The target is a carbohydrate-binding domain-containing protein from Sphingobacteriaceae.

Target sequence: MNRSNNLIIPFMAYKPQADTISGIGARLDNFTKQSLSHLLWLDVQPKPVVSFAIGHSRDMLFLKYYVRERDIAAVHRNINDPVYKDSCVECFIAFEHDLNYYNLEFNCAGTVLGEYGCGKTNRKFLNRQLLGLIRTETSVKFNQQDQLFEWELTIAIPTAVFEFHQIEGFGGMTCRLNFFKCGDDLPVPHYLAWNAVHATNPDFHRPEYFGTGVFERFEIPVEL

Starting minibinder sequence: MKLKKIIQLPHVDDNGEKTADIYLDLDDNKIVVADTEDNDGSSVAILEEDGSLLIMTREDFDER

A model of the two together, with the target as the first chain:
Amino acid sequence: MNRSNNLIIPFMAYKPQADTISGIGARLDNFTKQSLSHLLWLDVQPKPVVSFAIGHSRDMLFLKYYVRERDIAAVHRNINDPVYKDSCVECFIAFEHDLNYYNLEFNCAGTVLGEYGCGKTNRKFLNRQLLGLIRTETSVKFNQQDQLFEWELTIAIPTAVFEFHQIEGFGGMTCRLNFFKCGDDLPVPHYLAWNAVHATNPDFHRPEYFGTGVFERFEIPVEL
Amino acid sequence: MKLKKIIQLPHVDDNGEKTADIYLDLDDNKIVVADTEDNDGSSVAILEEDGSLLIMTREDFDER
Repeated sequence: MNRSNNLIIPFMAYKPQADTISGIGARLDNFTKQSLSHLLWLDVQPKPVVSFAIGHSRDMLFLKYYVRERDIAAVHRNINDPVYKDSCVECFIAFEHDLNYYNLEFNCAGTVLGEYGCGKTNRKFLNRQLLGLIRTETSVKFNQQDQLFEWELTIAIPTAVFEFHQIEGFGGMTCRLNFFKCGDDLPVPHYLAWNAVHATNPDFHRPEYFGTGVFERFEIPVEL
Repeated sequence: MKLKKIIQLPHVDDNGEKTADIYLDLDDNKIVVADTEDNDGSSVAILEEDGSLLIMTREDFDER
């Protein structure tokens, strides 16, 4: 049984007219980090080092990934392009008791692919205009001492992106989810996961191995 | 000069937005930008003074 990871997704107040994407990223830097500690299918050296922070407001899901790796690429620039061929981080999430899940995949330039379905095949692409509401910011540097790229990707996802659900507010919702790193066309392809996947061949589309999550409830401020 | 291509995105400088290829210069270990004819994408790239690359959605760039 691979139920080792349970996640409380903390509440983070969000003011759309005041909060910049960089400010969201700075706030997520203070959150607990989760590691993609499971190297799957291919034994690669050096192993990419990947962690993330996650939070939510009433109507936004927030993610920040922190990646150190030897090679990077982002050649796919359009929504729903095959970003898994680039330096790519991923969130797979199923809300409540839904047997279907969303897969949101981002290359290091913030280009997003989004789908919904119950398994690897017969998935529906999410609406491009809704995916276009996702805000992202990446900072990329090359660490000369380690000879590694270091990149950080901040992501803000409005509830409208989850078009097959009517999410009135995240607080108190449960979910099943997993997080991944890949790069199919990088010089050294690799697969990392937050929750281990026990499959013979590379396949992230294994909801039986998802971990669980709970969105922290929040209190509506009381006017004094 | 030995260049490794890493990213393809529009780049914005004083002369406006251009399609660019972004490389790691393996001799100097720095990120460099070169013009290209391809131009599309949902994000734009900015090479910062400290040599880091900042990439954001076009909407967030426009709000700067």

All structures and binding effects described here were computed, and none was measured experimentally.

## Mutant 1

Ile6Met + Thr57Asn + Asp60Gln left predicted binding about the same, and the starting design was retained. The binder shifted, and position 6 on its first strand lost target Ile72, Ala74 and Phe149. Asn57 lost a backbone hydrogen bond to target Thr136, while Gln60 gained a hydrogen bond there but gave up the salt bridge to target Arg135. New salt bridges to target Arg77 and Arg128 may have compensated.

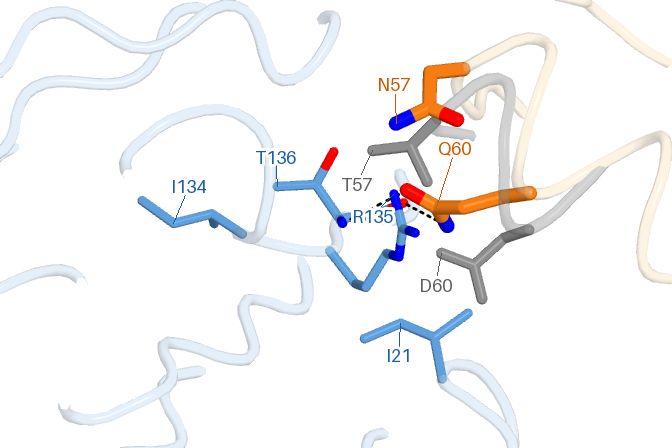
Asp60Gln and Thr57Asn near target Arg135 and Thr136, with old side chains gray, new ones orange and target residues blue. In every panel, a dashed line is a polar contact in that particular model; a bond that most other predictions lack is treated as absent in the text.

## Mutant 2

Gln8Ser + Asn15Asp was predicted to strengthen binding and became the best design so far. Ser8 preserved the first strand's backbone hydrogen bond to target Ala74, and its neighbor Ile7 gained contact with target Cys108. Loop position 15 made no lasting target contact either way. The strand may have settled more snugly, though neither change can be credited alone.

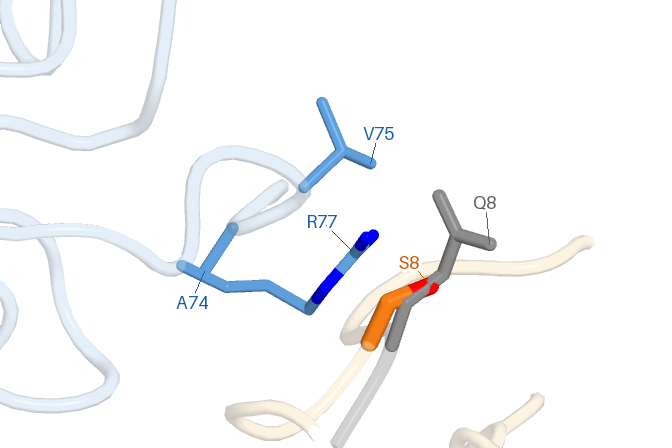
Gln8Ser beside target Ala74, Val75 and Arg77.

## Mutant 3

Computed binding fell sharply with Lys4Arg + Leu54Pro, and the binder could not be placed reliably. Lys4 had formed a salt bridge with target Asp71, and Leu54 had rested against target Glu137 and Ser139. Arginine keeps the charge, whereas proline could distort the fifth strand, which paired with the target's backbone. Their effects were not separated.

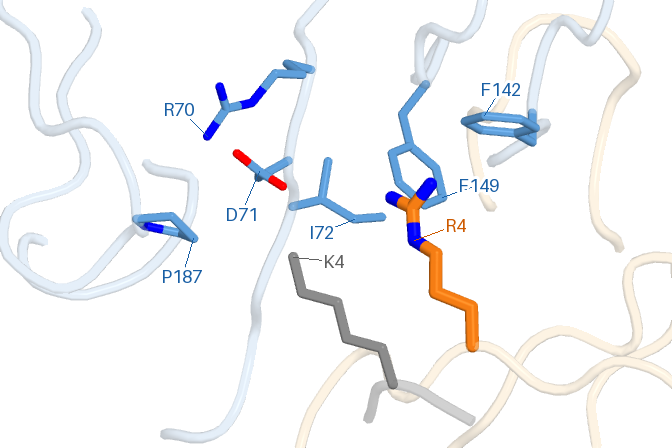
Lys4Arg overlaid on the earlier pose, near target Asp71 and Ile72.

## Mutant 4

The predicted effect of Ser52Tyr was negative. Both serine and the much bulkier tyrosine lay against target Lys141 from the binder's fifth strand, so the contacts did not explain the decline.

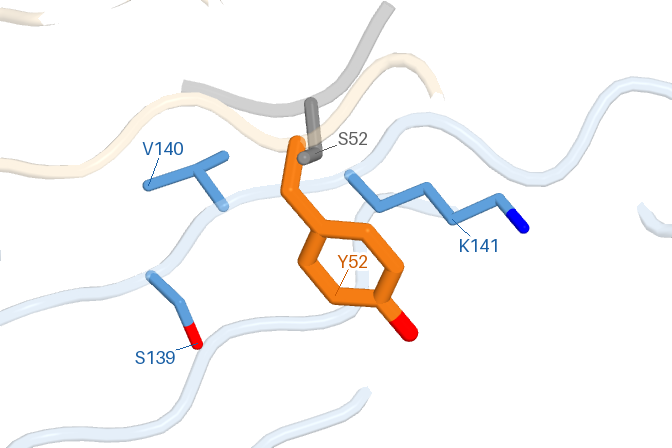
Ser52Tyr beside target Ser139, Val140 and Lys141.

## Mutant 5

Ser8Asn + His11Phe + Glu49Pro was expected to hurt binding. Loop positions 11 and 49 had no stable target contacts before or after, but the binder moved. Its positions 6 and 8 lost their backbone bonds to target Ala74, and Lys4 lost its salt bridge. New salt bridges to target Arg77 and Glu137 apparently could not make up for the detached first strand.

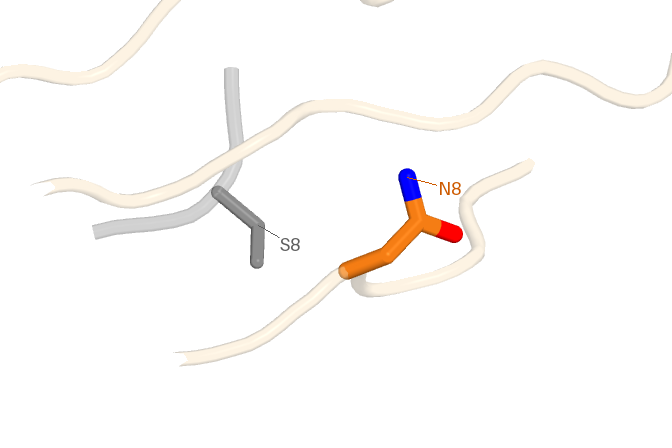
Ser8Asn, with the old binder overlaid on the new pose.

## Mutant 6

Asn29Asp was predicted to stabilize the complex and was carried forward. This third-strand residue kept its contact with target Phe142 and its backbone hydrogen bond to target Gln144. It also now packed against Gln144 and hydrogen-bonded to target Gln147. A carboxylate is a good acceptor for a glutamine amide, which may explain the gain.

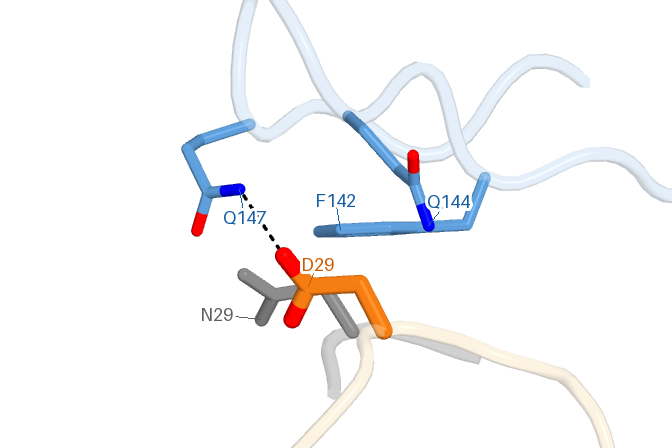
Asn29Asp with target Phe142, Gln144 and Gln147.

## Mutant 7

With Leu9Pro + Pro10Asn, computed binding went down. Position 9 only grazed the target in either form, while position 10 traded packing against target Arg77 for a backbone hydrogen bond with target Val75. Moving the rigid proline may have given this binder loop a less suitable shape.

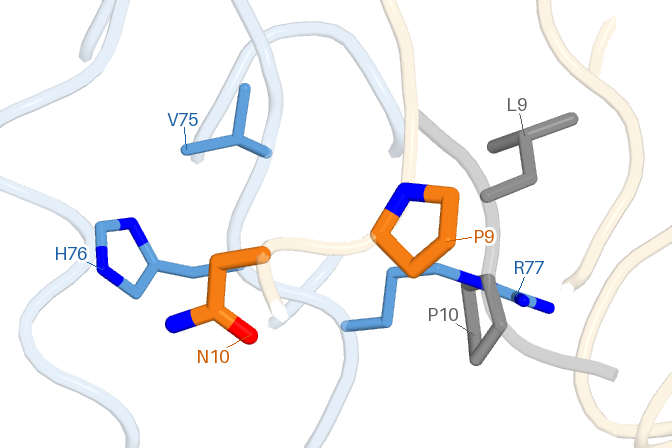
Leu9Pro and Pro10Asn near target Val75 and Arg77, with the old binder overlaid on the new pose.

## Mutant 8

Ser52Glu had a positive predicted effect and joined the best design so far. Glutamate stayed against target Lys141 and added a hydrogen bond to target Ser139, while binder Leu54 moved its packing from target Glu137 to Ser139. A flexible acid probably suited this polar, lysine-bearing patch better than serine or tyrosine, although no salt bridge appeared.

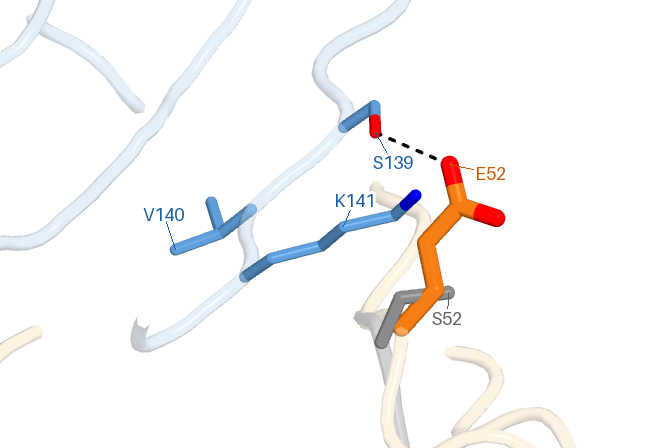
Ser52Glu beside target Ser139, Val140 and Lys141.

## Mutant 9

Lys4Tyr was predicted to weaken binding greatly. The first strand's salt bridge to target Asp71 disappeared, and tyrosine merely brushed target Pro187. The neutral ring seemingly offered little in return for the lost charge pair.

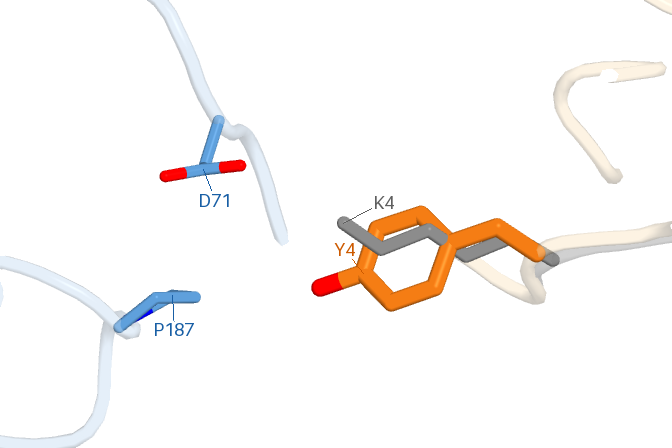
Lys4Tyr near target Asp71 and Pro187.

## Mutant 10

Ile7Ala + Asp28Gly + Asp29Gly was expected to hurt badly, and no dependable binding arrangement emerged. Ile7 had covered target Ala74 and Cys108, and both aspartates had made backbone hydrogen bonds to target Gln144. Alanine removes hydrophobic surface and consecutive glycines loosen a chain, so both packing and shape may have suffered.

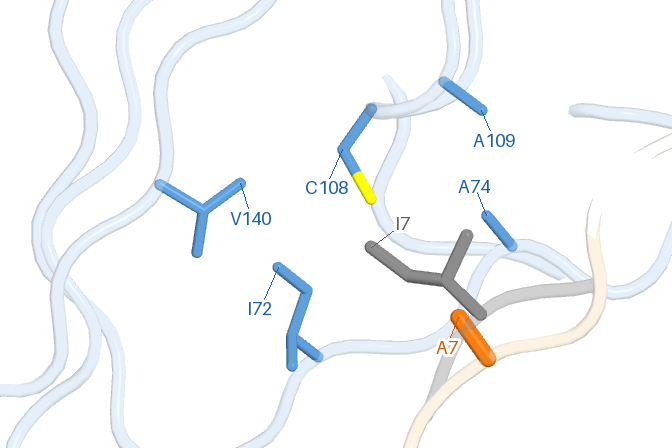
Ile7Ala near target Ala74, Cys108 and Ala109.

## Mutant 11

Ile6Val lowered computed binding. Valine maintained the first strand's backbone bond to target Ala74 and its contact with target Ile72, but no longer reached target Phe149. Isoleucine's extra carbon appeared useful for spanning these hydrophobic residues.

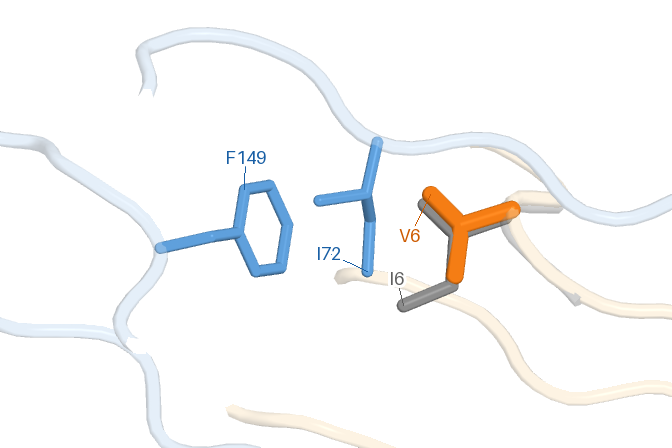
Ile6Val with target Ile72 and Phe149.

## Mutant 12

Ile55Lys + Asp60Lys was predicted to destabilize the complex severely, leaving the binder's position uncertain. On the fifth strand, Ile55 had nestled against target Ala109 and Thr138, while Asp60 in the helix had paired with target Arg135. One lysine probably brought charge into a close-packed site, and the other may have turned attraction into repulsion.

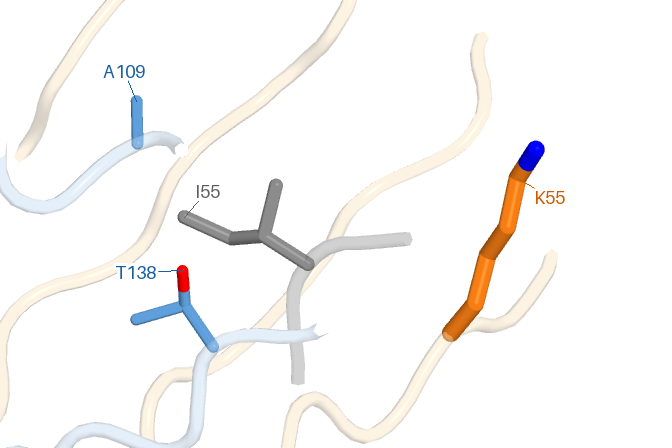
Ile55Lys overlaid on the earlier pose, beside target Ala109 and Thr138.

## Mutant 13

For Glu17Ser + Met56Ser, the predicted effect was negative. Loop position 17 had no persistent target contact in either form. Ser56 packed against target Glu137, which methionine had only skimmed, and binder Thr57 gained contacts too. Binder Glu52 lost its hydrogen bond to target Ser139, but this mixed picture gave no clear explanation.

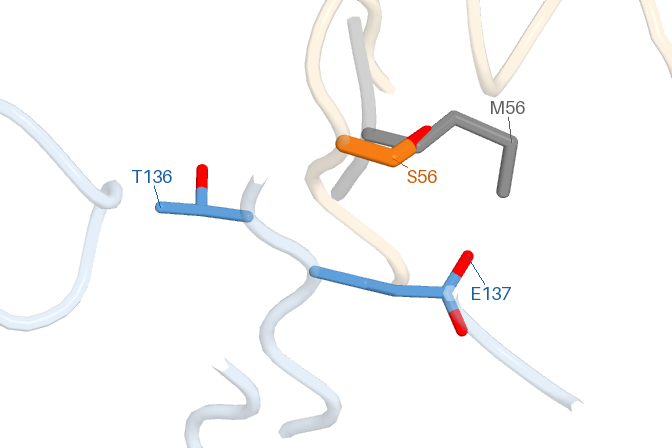
Met56Ser beside target Thr136 and Glu137.

## Mutant 14

Computed binding dropped steeply with Ile7Phe. The ring lay against target Ile72, Ala73 and Ala74 but lost target Cys108, and binder Ile6 and Ser8 both lost their backbone bonds to Ala74. The larger side chain likely pried the first strand out of alignment.

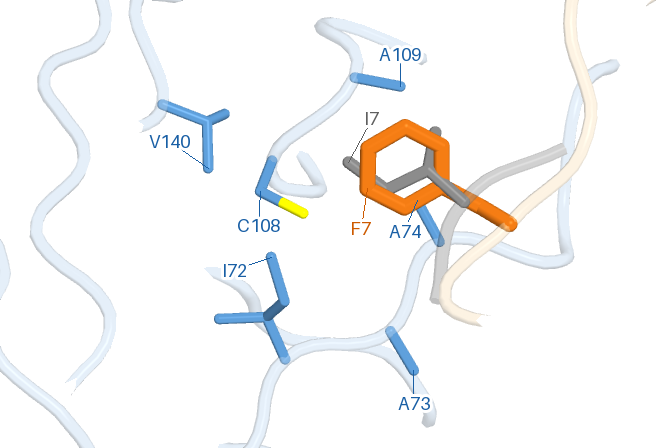
Ile7Phe near target Ile72, Ala73, Ala74 and Cys108.

## Mutant 15

Ile6Val + Ile7Lys + Leu54His had a strongly negative predicted effect and yielded no trustworthy model of the complex. Val6 had already been unfavorable alone. Lys7 put a charge where isoleucine had met target Ala74 and Cys108, plausibly adding to the damage, while His54 replaced a leucine that had touched target Ser139.

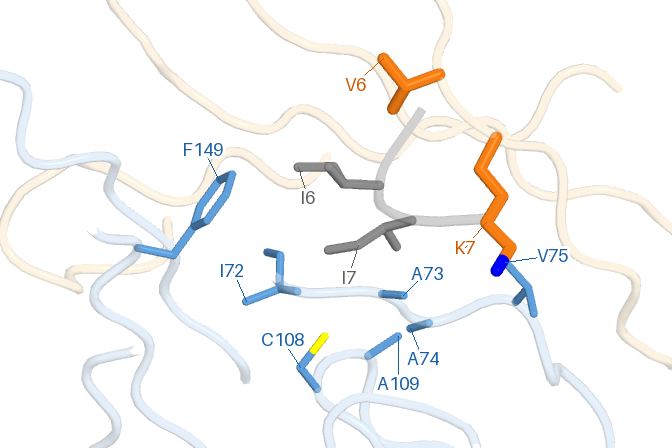
Ile6Val and Ile7Lys overlaid on the earlier pose, near target Ile72, Ala74, Cys108 and Phe149.

## Mutant 16

Leu24Phe + Asp29Asn + Ile31Val was predicted to strengthen binding and became the best design so far. On the second strand, Phe24 met target Phe142 and Phe149 as leucine had, perhaps with a better aromatic fit. Asn29 lost the bond to target Gln147, and the smaller Val31 withdrew from target Val140 and Lys141.

Elsewhere, binder Leu9 and His11 gained backbone hydrogen bonds to target Arg77, while Lys4 lost its salt bridge and Ile6 lost target Phe149. The gain could only be assigned to the three changes together.

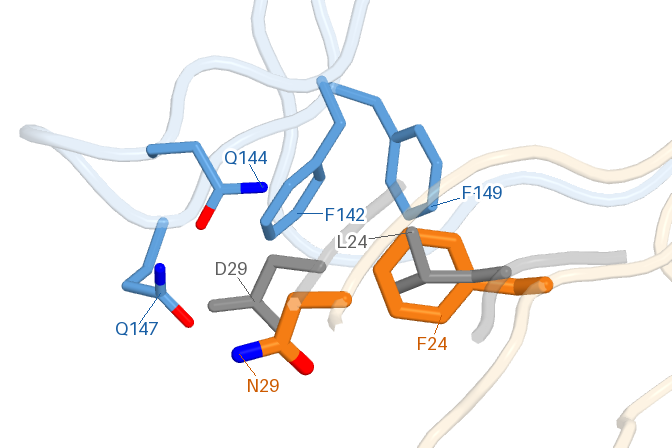
Leu24Phe and Asp29Asn with target Phe142, Gln144, Gln147 and Phe149.

## Mutant 17

Phe24Leu was predicted to weaken binding drastically. Without the ring against target Phe142 and Phe149, the binder had no convincing placement. Leucine had served earlier alongside binder Ile31, so the larger phenylalanine may have become necessary once that residue shrank to valine.

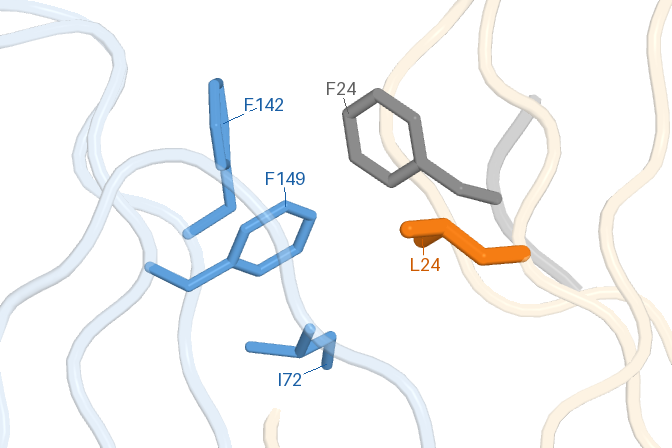
Phe24Leu near target Ile72, Phe142 and Phe149.

## Mutant 18

Pro10Phe + Glu52Trp + Ile55Tyr was expected to hurt binding severely, and no reliable complex was modelled. Pro10 and Ile55 had both fitted against target Ala109, where large rings may have caused crowding. Tryptophan also removed the carboxylate that had bonded to target Ser139.

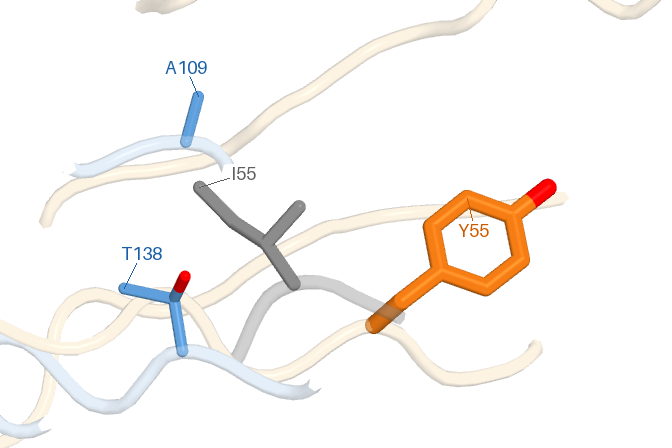
Ile55Tyr overlaid on the earlier pose, beside target Ala109 and Thr138.

## What this target wants

The best design overall was mutant 16, with far better predicted binding than the start. It carried Gln8Ser + Asn15Asp + Leu24Phe + Ile31Val + Ser52Glu, position 29 having returned to asparagine.

Final sequence: MKLKKIISLPHVDDDGEKTADIYFDLDDNKVVVADTEDNDGSSVAILEEDGELLIMTREDFDER

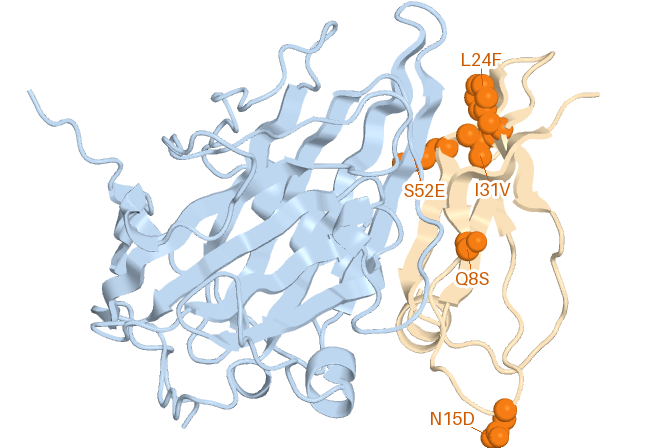
The final complex, with the target pale blue, the binder pale orange and side chains that differ from the start as orange spheres.

The predictions favored backbone pairing along two stretches: binder Ile6, Ser8 and His11 with target Ala74 and Arg77, and binder Leu53 and Ile55 with target Val140 and Thr138. Around these, they preferred closely sized hydrophobic side chains, with isoleucine at binder positions 6 and 7 and probably 55. Phenylalanine at 24 suited target Phe142 and Phe149, at least alongside binder Val31.

Among polar contacts, the predictions favored binder Glu52 near target Ser139 and Lys141, and the best design set its acidic Asp60 and Glu63 against target Arg135. Binder Lys4 and Asp29 were favorable earlier, although the final interface did without their bonds to target Asp71 and Gln147.

The predictions argued against valine at binder position 6, phenylalanine at 7 and tyrosine at 4 or 52. Less certainly, because the changes came in groups, they also disfavored lysine at 7, 55 or 60, large rings at 10 or 55, glycines at 28 and 29, and proline within the fifth strand.